# Tuning a minibinder against a nonstructural protein

The target was a nonstructural protein, possibly a single domain of it. Its binding site took in a helix, the adjoining surface and a stretch near the C-terminus, which an 82-residue helical minibinder met mainly with its third and fourth helices.

Target sequence: MLKKIFAIYDEKSEAYLQPFFMDTNGQAIRAITDCLSDPDHNFARHPSDYTLFIIGEFDNNTASIDSFKTSLGNLVEFKPKVAQLHSITGDLEQGDNK

Starting binder: MKEIDVSDEEIDRIFEGLSPQVREIAKDHYRRVRAAGAKTLDELLDEGMDVAQEVASKYPGISASQARIIFIYLLAEVAKRQ

Here is the predicted structure of the unmutated complex.
């Protein structure tokens, strides 16, 4: 069975926080969303400072680790507000890559 | 795991007052993740992130980040209401 390894990059400290394991990306995103619902949590106070990465996979049958790094998004993306949705018109975000 | 099923009418209510393009993107994204077999919130989030770039490429001026924002908002509102 493969476990996914995630880490949050803190742009102000220029370091990754302690990594954590989940079975799927969706579980990781849900855990982050729960943190963002707590207004006293650091992620909720300054979500733009933090980016969620998947950094590898762990096979719990063999103890093999496959290391890679892919951004799943900045934490502002995981607590959208209706005001952000009003700003989406199709061509206001010039320069964004797909 | 709670299974989620949302109708086009529910999506229209959730996105009331938002542009027609935002609503269309939400419906297209949701249709794609349902077609892939995702049913639970975790599955919808997982598949939704996987296809966000593909969804965005269909709509001029929409980034993958914007598609993710629309989809996460949809799922958050659906989860509150169900």
């Amino acid at each position: 069975m493969l476990k996914k390894i995630f880490a949050i990059y803190d742009e102000k400290s220029e370091a990754y926080l302690q990594p954590f394991f989940m079975d799927t990306n969706g579980q990781a995103i849900r855990a982050i969303t729960d943190c963002l619902s707590d207004p006293d949590h650091n992620f909720a106070r300054h979500p733009s400072d933090y980016t969620l990465f998947i950094i590898g996979e762990f096979d719990n049958n063999t103890a093999s680790i496959d290391s890679f790094k892919t951004s799943l998004g900045n934490l502002v993306e995981f607590k959208p507000k209706v005001a952000q949705l009003h700003s989406i018109t199709g061509d206001l975000e010039q320069g964004d890559n797909k | 795991m709670k299974e989620i099923d949302v109708s086009d009418e529910e999506i229209d209510r959730i996105f009331e007052g938002l542009s027609p393009q935002v609503r269309e993107i939400a419906k297209d994204h949701y249709r794609r993740v349902r077609a892939a077999g995702a049913k639970t919130l975790d599955e919808l989030l997982d598949e939704g992130m996987d296809v966000a770039q593909e969804v965005a490429s269909k709509y001029p001026g929409i980034s993958a980040s914007q598609a993710r924002i629309i989809f996460i908002y949809l799922l958050a509102e659906v989860a509150k209401r169900q």

All structures and outcomes here were computed, not measured, so every statement about binding is a prediction. Each mutant was made from, and compared with, the best design so far, called the reference. Substitutions are always in the binder.

## 1. I72->N

I72, in binder helix 4, lay against target F78 and P80. With asparagine there, the mutant was a far better predicted binder and became the reference.

N72 kept both contacts and added a hydrogen bond to the backbone of target E77. Elsewhere, binder L45, M49 and Y73 gained contacts with target G26, L72 and V82, respectively. The amide probably satisfied a backbone group that isoleucine could only cover.

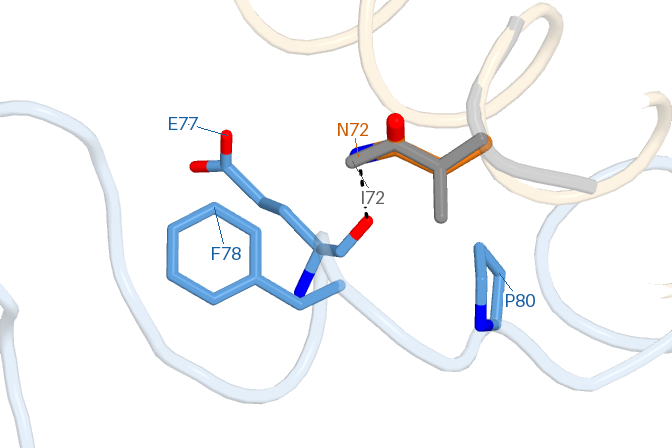
I72->N beside target E77, F78 and P80, with the old side chain gray, the new one orange and target residues blue. Only one of the repeated predictions is pictured each time, with dashes for its possible hydrogen bonds; the discussion ignores those that don't recur across predictions.

## 2. L18->Y and Q66->K

Binder loop residue L18 touched target V82, L85 and H86, while Q66 in helix 4 rested on target I88. The modelled interface deteriorated sharply, and the pair was discarded.

No reliable binding arrangement emerged, so there were no new contacts to read. Either the larger ring or the added positive charge could have been responsible.

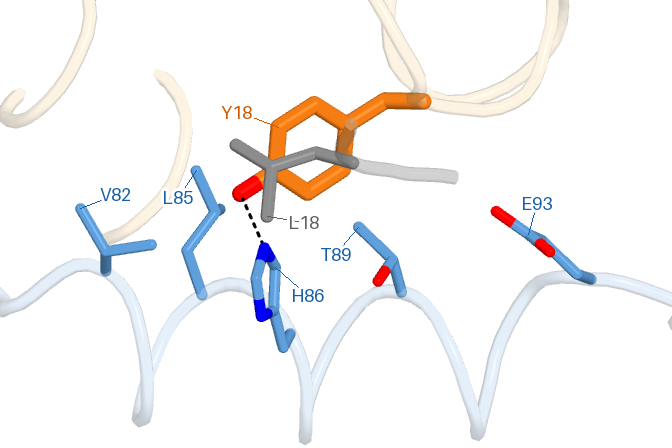
L18->Y with target V82, L85, H86, T89 and E93.

## 3. D46->Q

D46, in binder helix 3, hydrogen-bonded to the backbone of target N25 and G26. The glutamine mutant was expected to be a weaker binder and was not kept.

Q46 preserved that bonding and also leaned on N25, while binder L45 lost touch with target G26. These target residues begin a helix, where exposed backbone NH groups often favor a short, negatively charged partner. A longer, neutral amide may have served them less well.

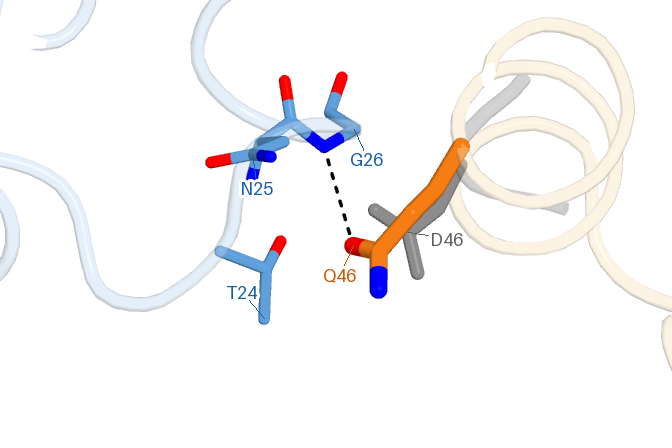
D46->Q with target T24, N25 and G26.

## 4. S63->T and N72->I

Binder loop residue S63 had no lasting contact with the target. N72 bonded to the backbone of target E77 and touched F78 and P80. This mutant was a far poorer predicted binder, so the reference stood.

T63 made no lasting contact either. I72 gave up the hydrogen bond, and binder D42, L45 and M49 lost close contact with target R30, I29 and L72, respectively. Since mutant 1 had isolated the value of asparagine, its removal was the likely cause.

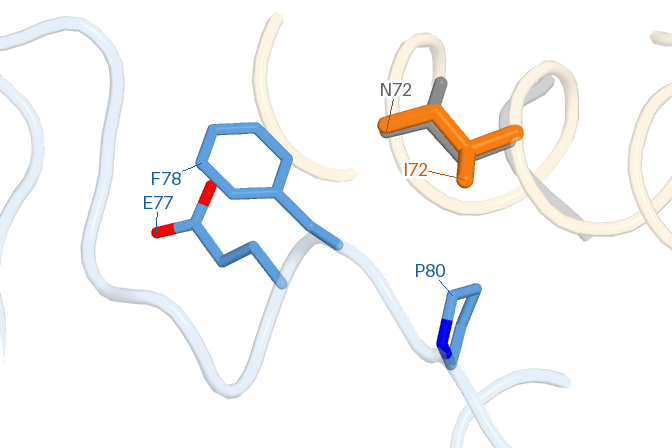
N72->I with target E77, F78 and P80.

## 5. D46->H

Histidine replaced the aspartate that bonded to the backbone of target N25 and G26. The modelled interface deteriorated, and D46 stayed.

H46 touched target T24 and still bonded to N25, but no longer to G26. Like glutamine, histidine is larger than aspartate and lacks its negative charge, which may explain why both fared worse at the start of this helix.

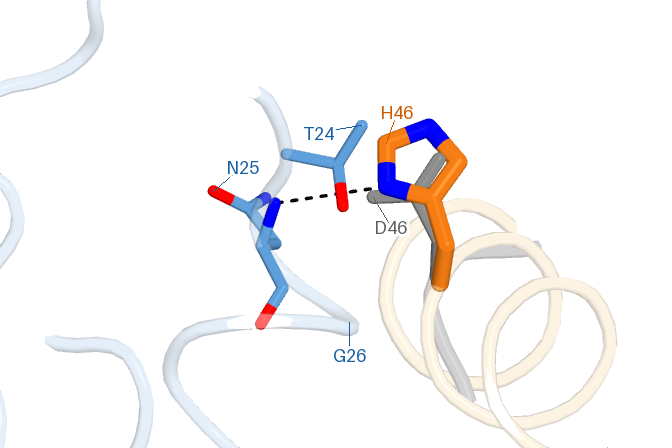
D46->H with target T24, N25 and G26.

## 6. S65->R

S65, in binder helix 4, formed a hydrogen bond with target E77. Predicted binding was essentially unchanged, and the serine was retained.

R65 lay along E77 and formed a salt bridge with it. Binder R68 already paired with that glutamate, so another positive charge may have had little to add.

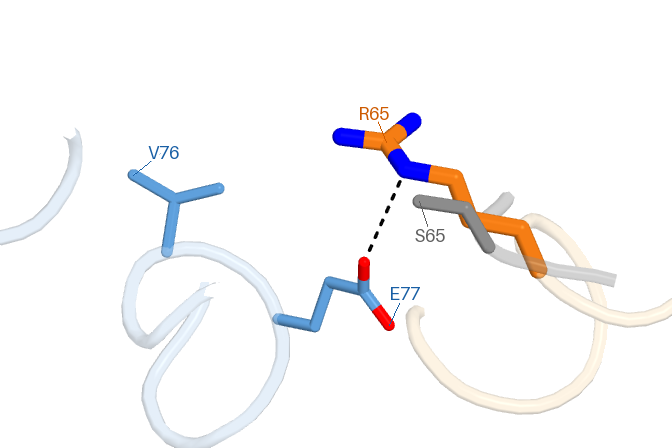
S65->R with target V76 and E77.

## 7. Q21->I and Q66->E

Q21, in binder helix 2, touched target G90 and hydrogen-bonded to its backbone, while Q66 contacted target I88. The result was a poorer predicted binder, which was set aside.

I21 met target L92 instead and could not make the hydrogen bond. E66 stayed on I88 but brought a negative charge close to target D91. Either the lost bond or the repulsion could account for the decline.

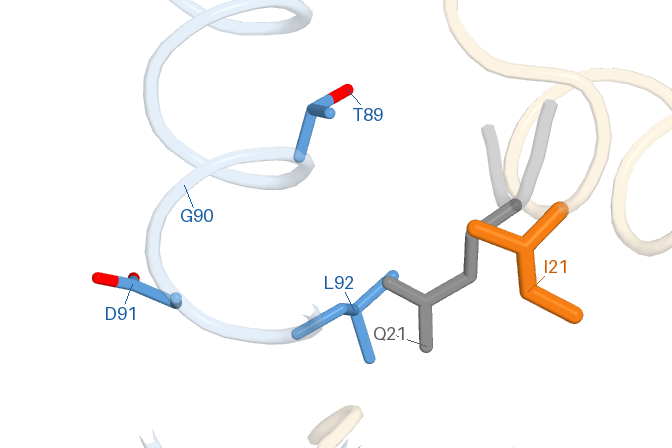
Q21->I with target T89, G90, D91 and L92.

## 8. L45->E and D46->P

In binder helix 3, L45 nestled against target G26, I29 and R30, and D46 bonded to the backbone of N25 and G26. The mutant was expected to be a much weaker binder and was dropped.

It could not be placed on the target with confidence. Glutamate put a charge where leucine had covered I29, while proline removed a hydrogen-bonding side chain and may have distorted the helix. Their effects could not be separated.

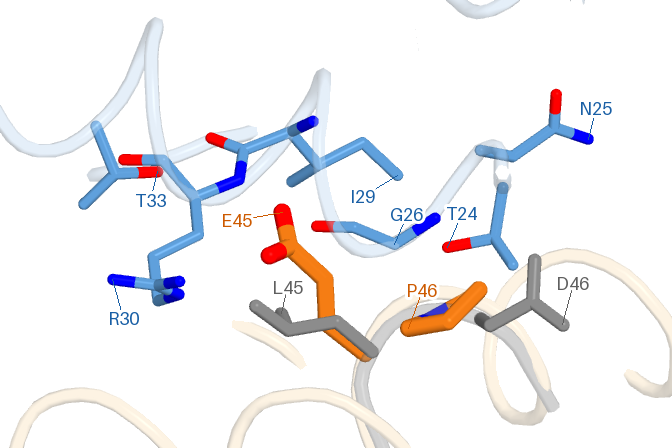
L45->E and D46->P, laid onto the earlier design's pose, with target T24, N25, G26, I29, R30 and T33.

## 9. R68->Y

R68, in binder helix 4, formed a salt bridge with target E77. Tyrosine made this a far poorer predicted binder, and the reference was unchanged.

This substitution alone left the binding arrangement uncertain. A neutral, rigid ring cannot replace a flexible cation, which suggested that the charge pair helped to anchor the binder.

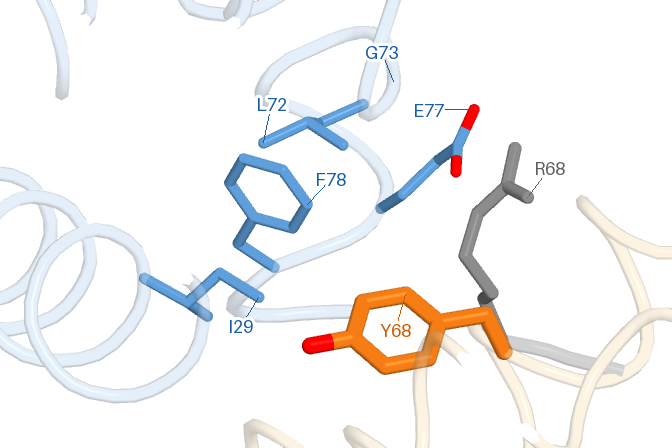
R68->Y, laid onto the earlier design's pose, with target I29, L72, G73, E77 and F78.

## 10. D42->E and I69->M

D42, in binder helix 3, sat against target R30 and formed a salt bridge with it. I69, in helix 4, touched target E77, P80, L85 and I88. The modelled interface was about as good as before, and neither substitution was carried forward.

E42 still touched R30 but without the salt bridge, and M69 no longer reached L85. Binder L45 and N72 also lost contact with target G26 and P80, respectively. These contacts did not explain why the outcome held level.

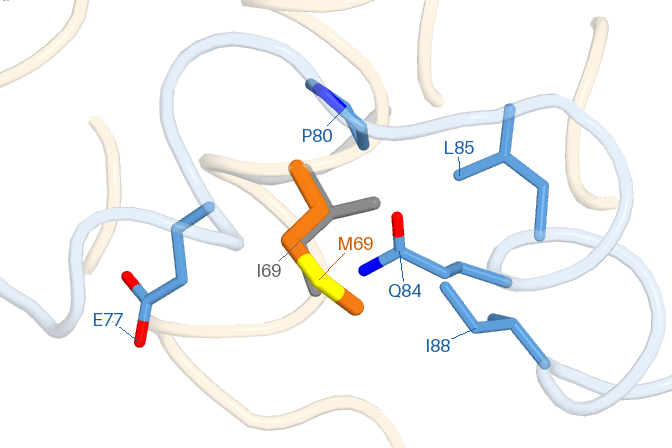
I69->M with target E77, P80, Q84, L85 and I88.

## 11. D42->E and R68->A

Both original residues formed salt bridges, D42 with target R30 and R68 with target E77. The modelled interface deteriorated severely, and the mutant was rejected.

No dependable placement was found. Because E42 had been tolerated in mutant 10, suspicion fell mainly on A68, which is too short to reach E77 and carries no charge.

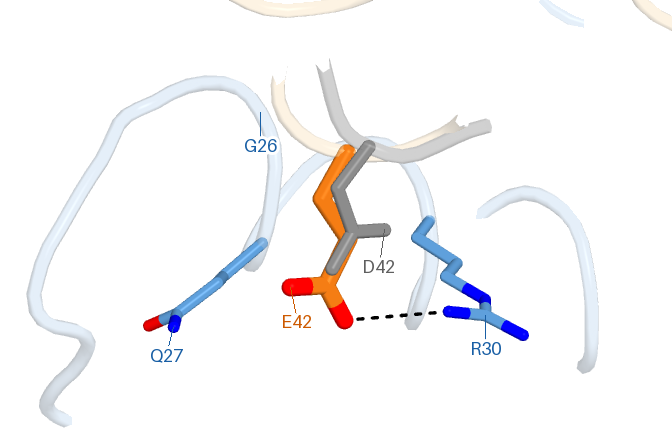
D42->E with target G26, Q27 and R30.

## 12. F15->W and L18->M

F15, in binder helix 1, touched target L85, and L18 met V82, L85 and H86. The combination was a much poorer predicted binder and went no further.

Its position on the target was unresolved. Both substitutions were hydrophobic, so shape may have mattered here: tryptophan is bulkier than phenylalanine, and methionine is more flexible than leucine. Neither was tested alone.

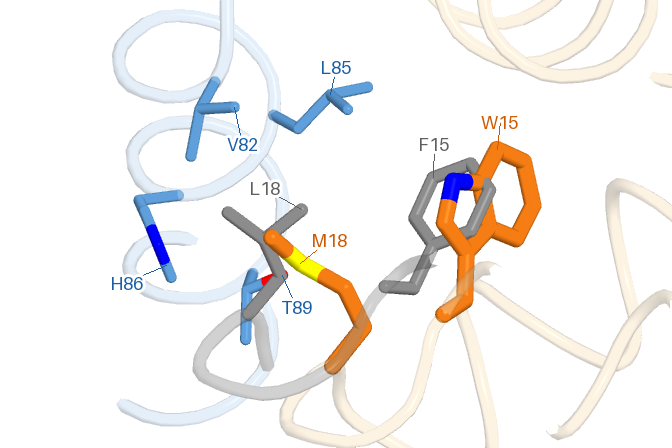
F15->W and L18->M with target V82, L85, H86 and T89.

## 13. D42->T and A76->N

D42 paired with target R30, whereas A76, in binder helix 4, had no persistent target contact. This mutant was expected to be a far stronger binder and became the reference, carrying both substitutions forward with N72.

T42 traded the salt bridge for a hydrogen bond to R30 and settled against target G26 and Q27, although binder L45 lost G26. N76 bonded to the backbone of target F78 and touched K79. It probably extended the backbone recognition begun by N72, but the gain could not be assigned to either substitution alone.

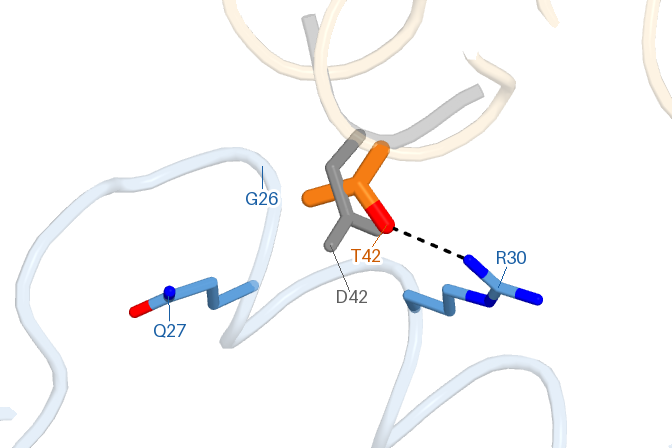
D42->T with target G26, Q27 and R30.

## 14. D46->E and R68->Y

In the new reference, D46 touched target T24 and G26 and bonded to the backbone of N25 and G26. R68 still paired with target E77. The mutant was a far poorer predicted binder and was not adopted.

The complex could not be modelled reliably. Y68 alone had done the same to the previous reference, so this result said little about E46.

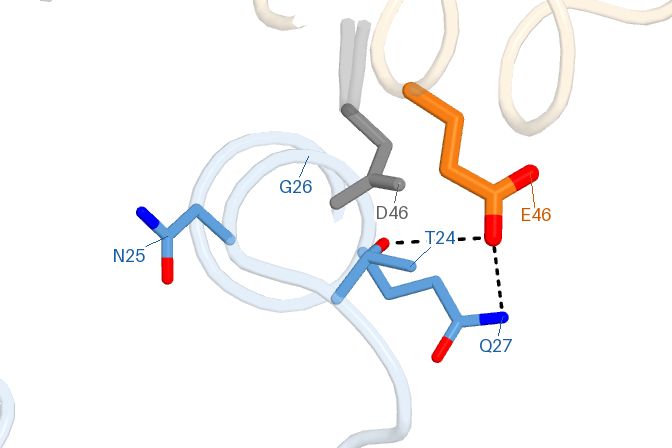
D46->E with target T24, N25, G26 and Q27.

## 15. L18->Y and S19->F

L18 lay against target V82, L85 and H86, while its loop neighbor S19 only grazed target I88. With both positions aromatic, the modelled interface deteriorated, and the reference remained.

Y18 kept the leucine's partners and F19 reached target T89, but binder I69 lost target L85 and binder Y73 lost target V82. The rings may have nudged this target segment away from helix 4. Unlike in mutant 2, Y18 was accommodated here, though on a different reference and with a different accompanying substitution.

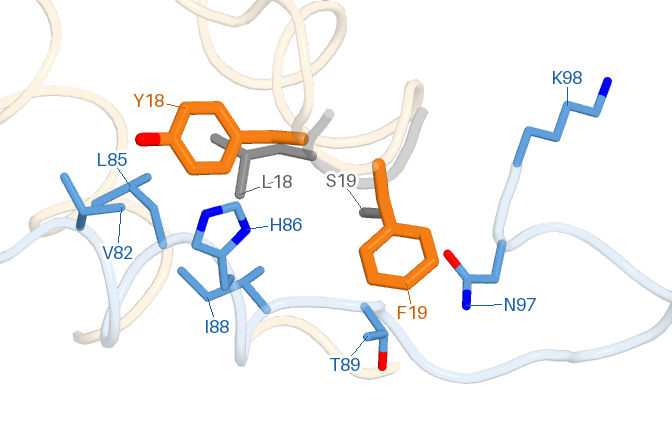
L18->Y and S19->F with target V82, L85, H86, I88, T89, N97 and K98.

## 16. S65->H and I69->L

S65 hydrogen-bonded to target E77, and I69 sat among target E77, P80, L85 and I88. A weaker binder was predicted, so both original residues stayed.

H65 kept the hydrogen bond and lay against E77. L69 lost L85, but so had M69 in mutant 10 with no net penalty. The contacts therefore gave no clear explanation.

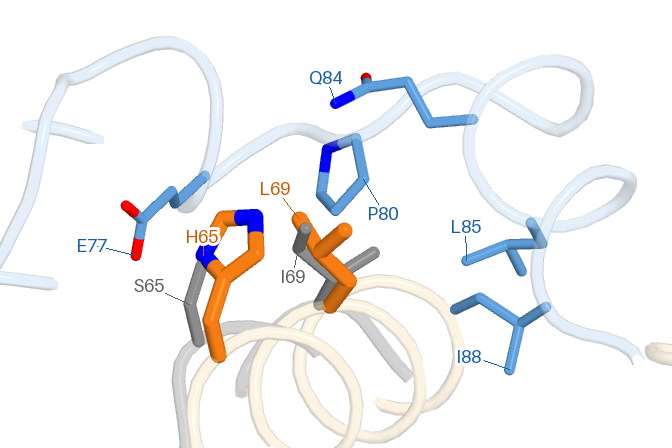
S65->H and I69->L with target E77, P80, Q84, L85 and I88.

## 17. T42->Y and R68->K

T42 touched target G26 and Q27 and hydrogen-bonded to R30, while R68 formed its salt bridge with target E77. The mutant was a poorer predicted binder and did not replace the reference.

Y42 lay against Q27 and R30 without the hydrogen bond, and binder D46 lost close contact with target T24 and G26. K68 kept the salt bridge and added a bond to the backbone of target L72. Crowding by tyrosine was a plausible cause, although a cost from lysine could not be excluded.

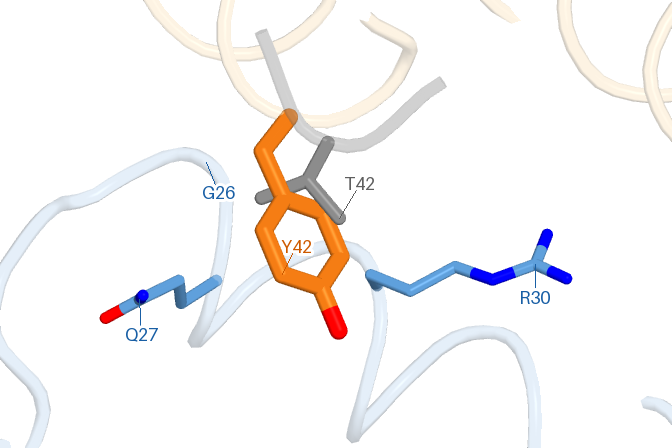
T42->Y with target G26, Q27 and R30.

## The resulting design

Mutant 13 was the best design overall, differing from the start by D42->T, I72->N and A76->N. It was a far better predicted binder than the starting design, with a confidently modelled interface.

Final binder: MKEIDVSDEEIDRIFEGLSPQVREIAKDHYRRVRAAGAKTLTELLDEGMDVAQEVASKYPGISASQARIIFNYLLNEVAKRQ

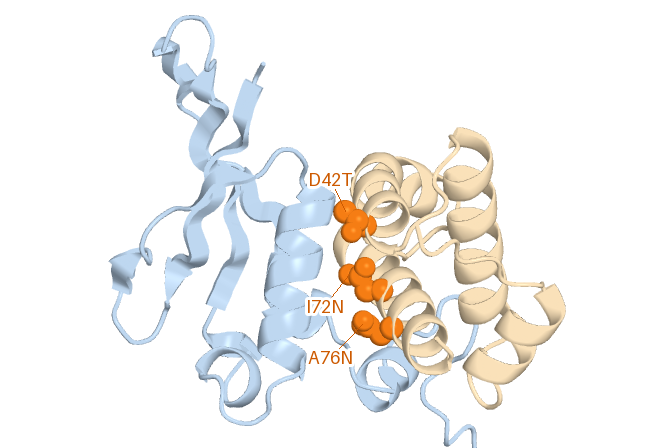
The whole final complex, with the target pale blue, the binder pale orange and side chains that differ from the start as orange spheres.

## What this target wants

The predictions favored polar side chains able to reach the target's backbone. The clearest case was binder N72, bonding to target E77. Binder N76, bonding to target F78, arrived together with the compact T42 beside target G26, Q27 and R30. At the start of that target helix, binder D46 was preferred to glutamine or histidine.

They also favored a positive charge at binder position 68, facing target E77. Every mutant with tyrosine or alanine there lost a well-defined binding arrangement, whereas lysine preserved the salt bridge. An extra arginine at binder position 65 brought no gain.

The hydrophobic contacts were best left as they began: binder L45 and M49 against target I29, and binder F15, L18, V22, I69, I70 and Y73 across target P80, V82, L85 and I88. On the less direct evidence of paired substitutions, the predictions argued against larger rings at binder positions 15, 18, 19 and 42, a charge at 45 or 66, and proline at 46.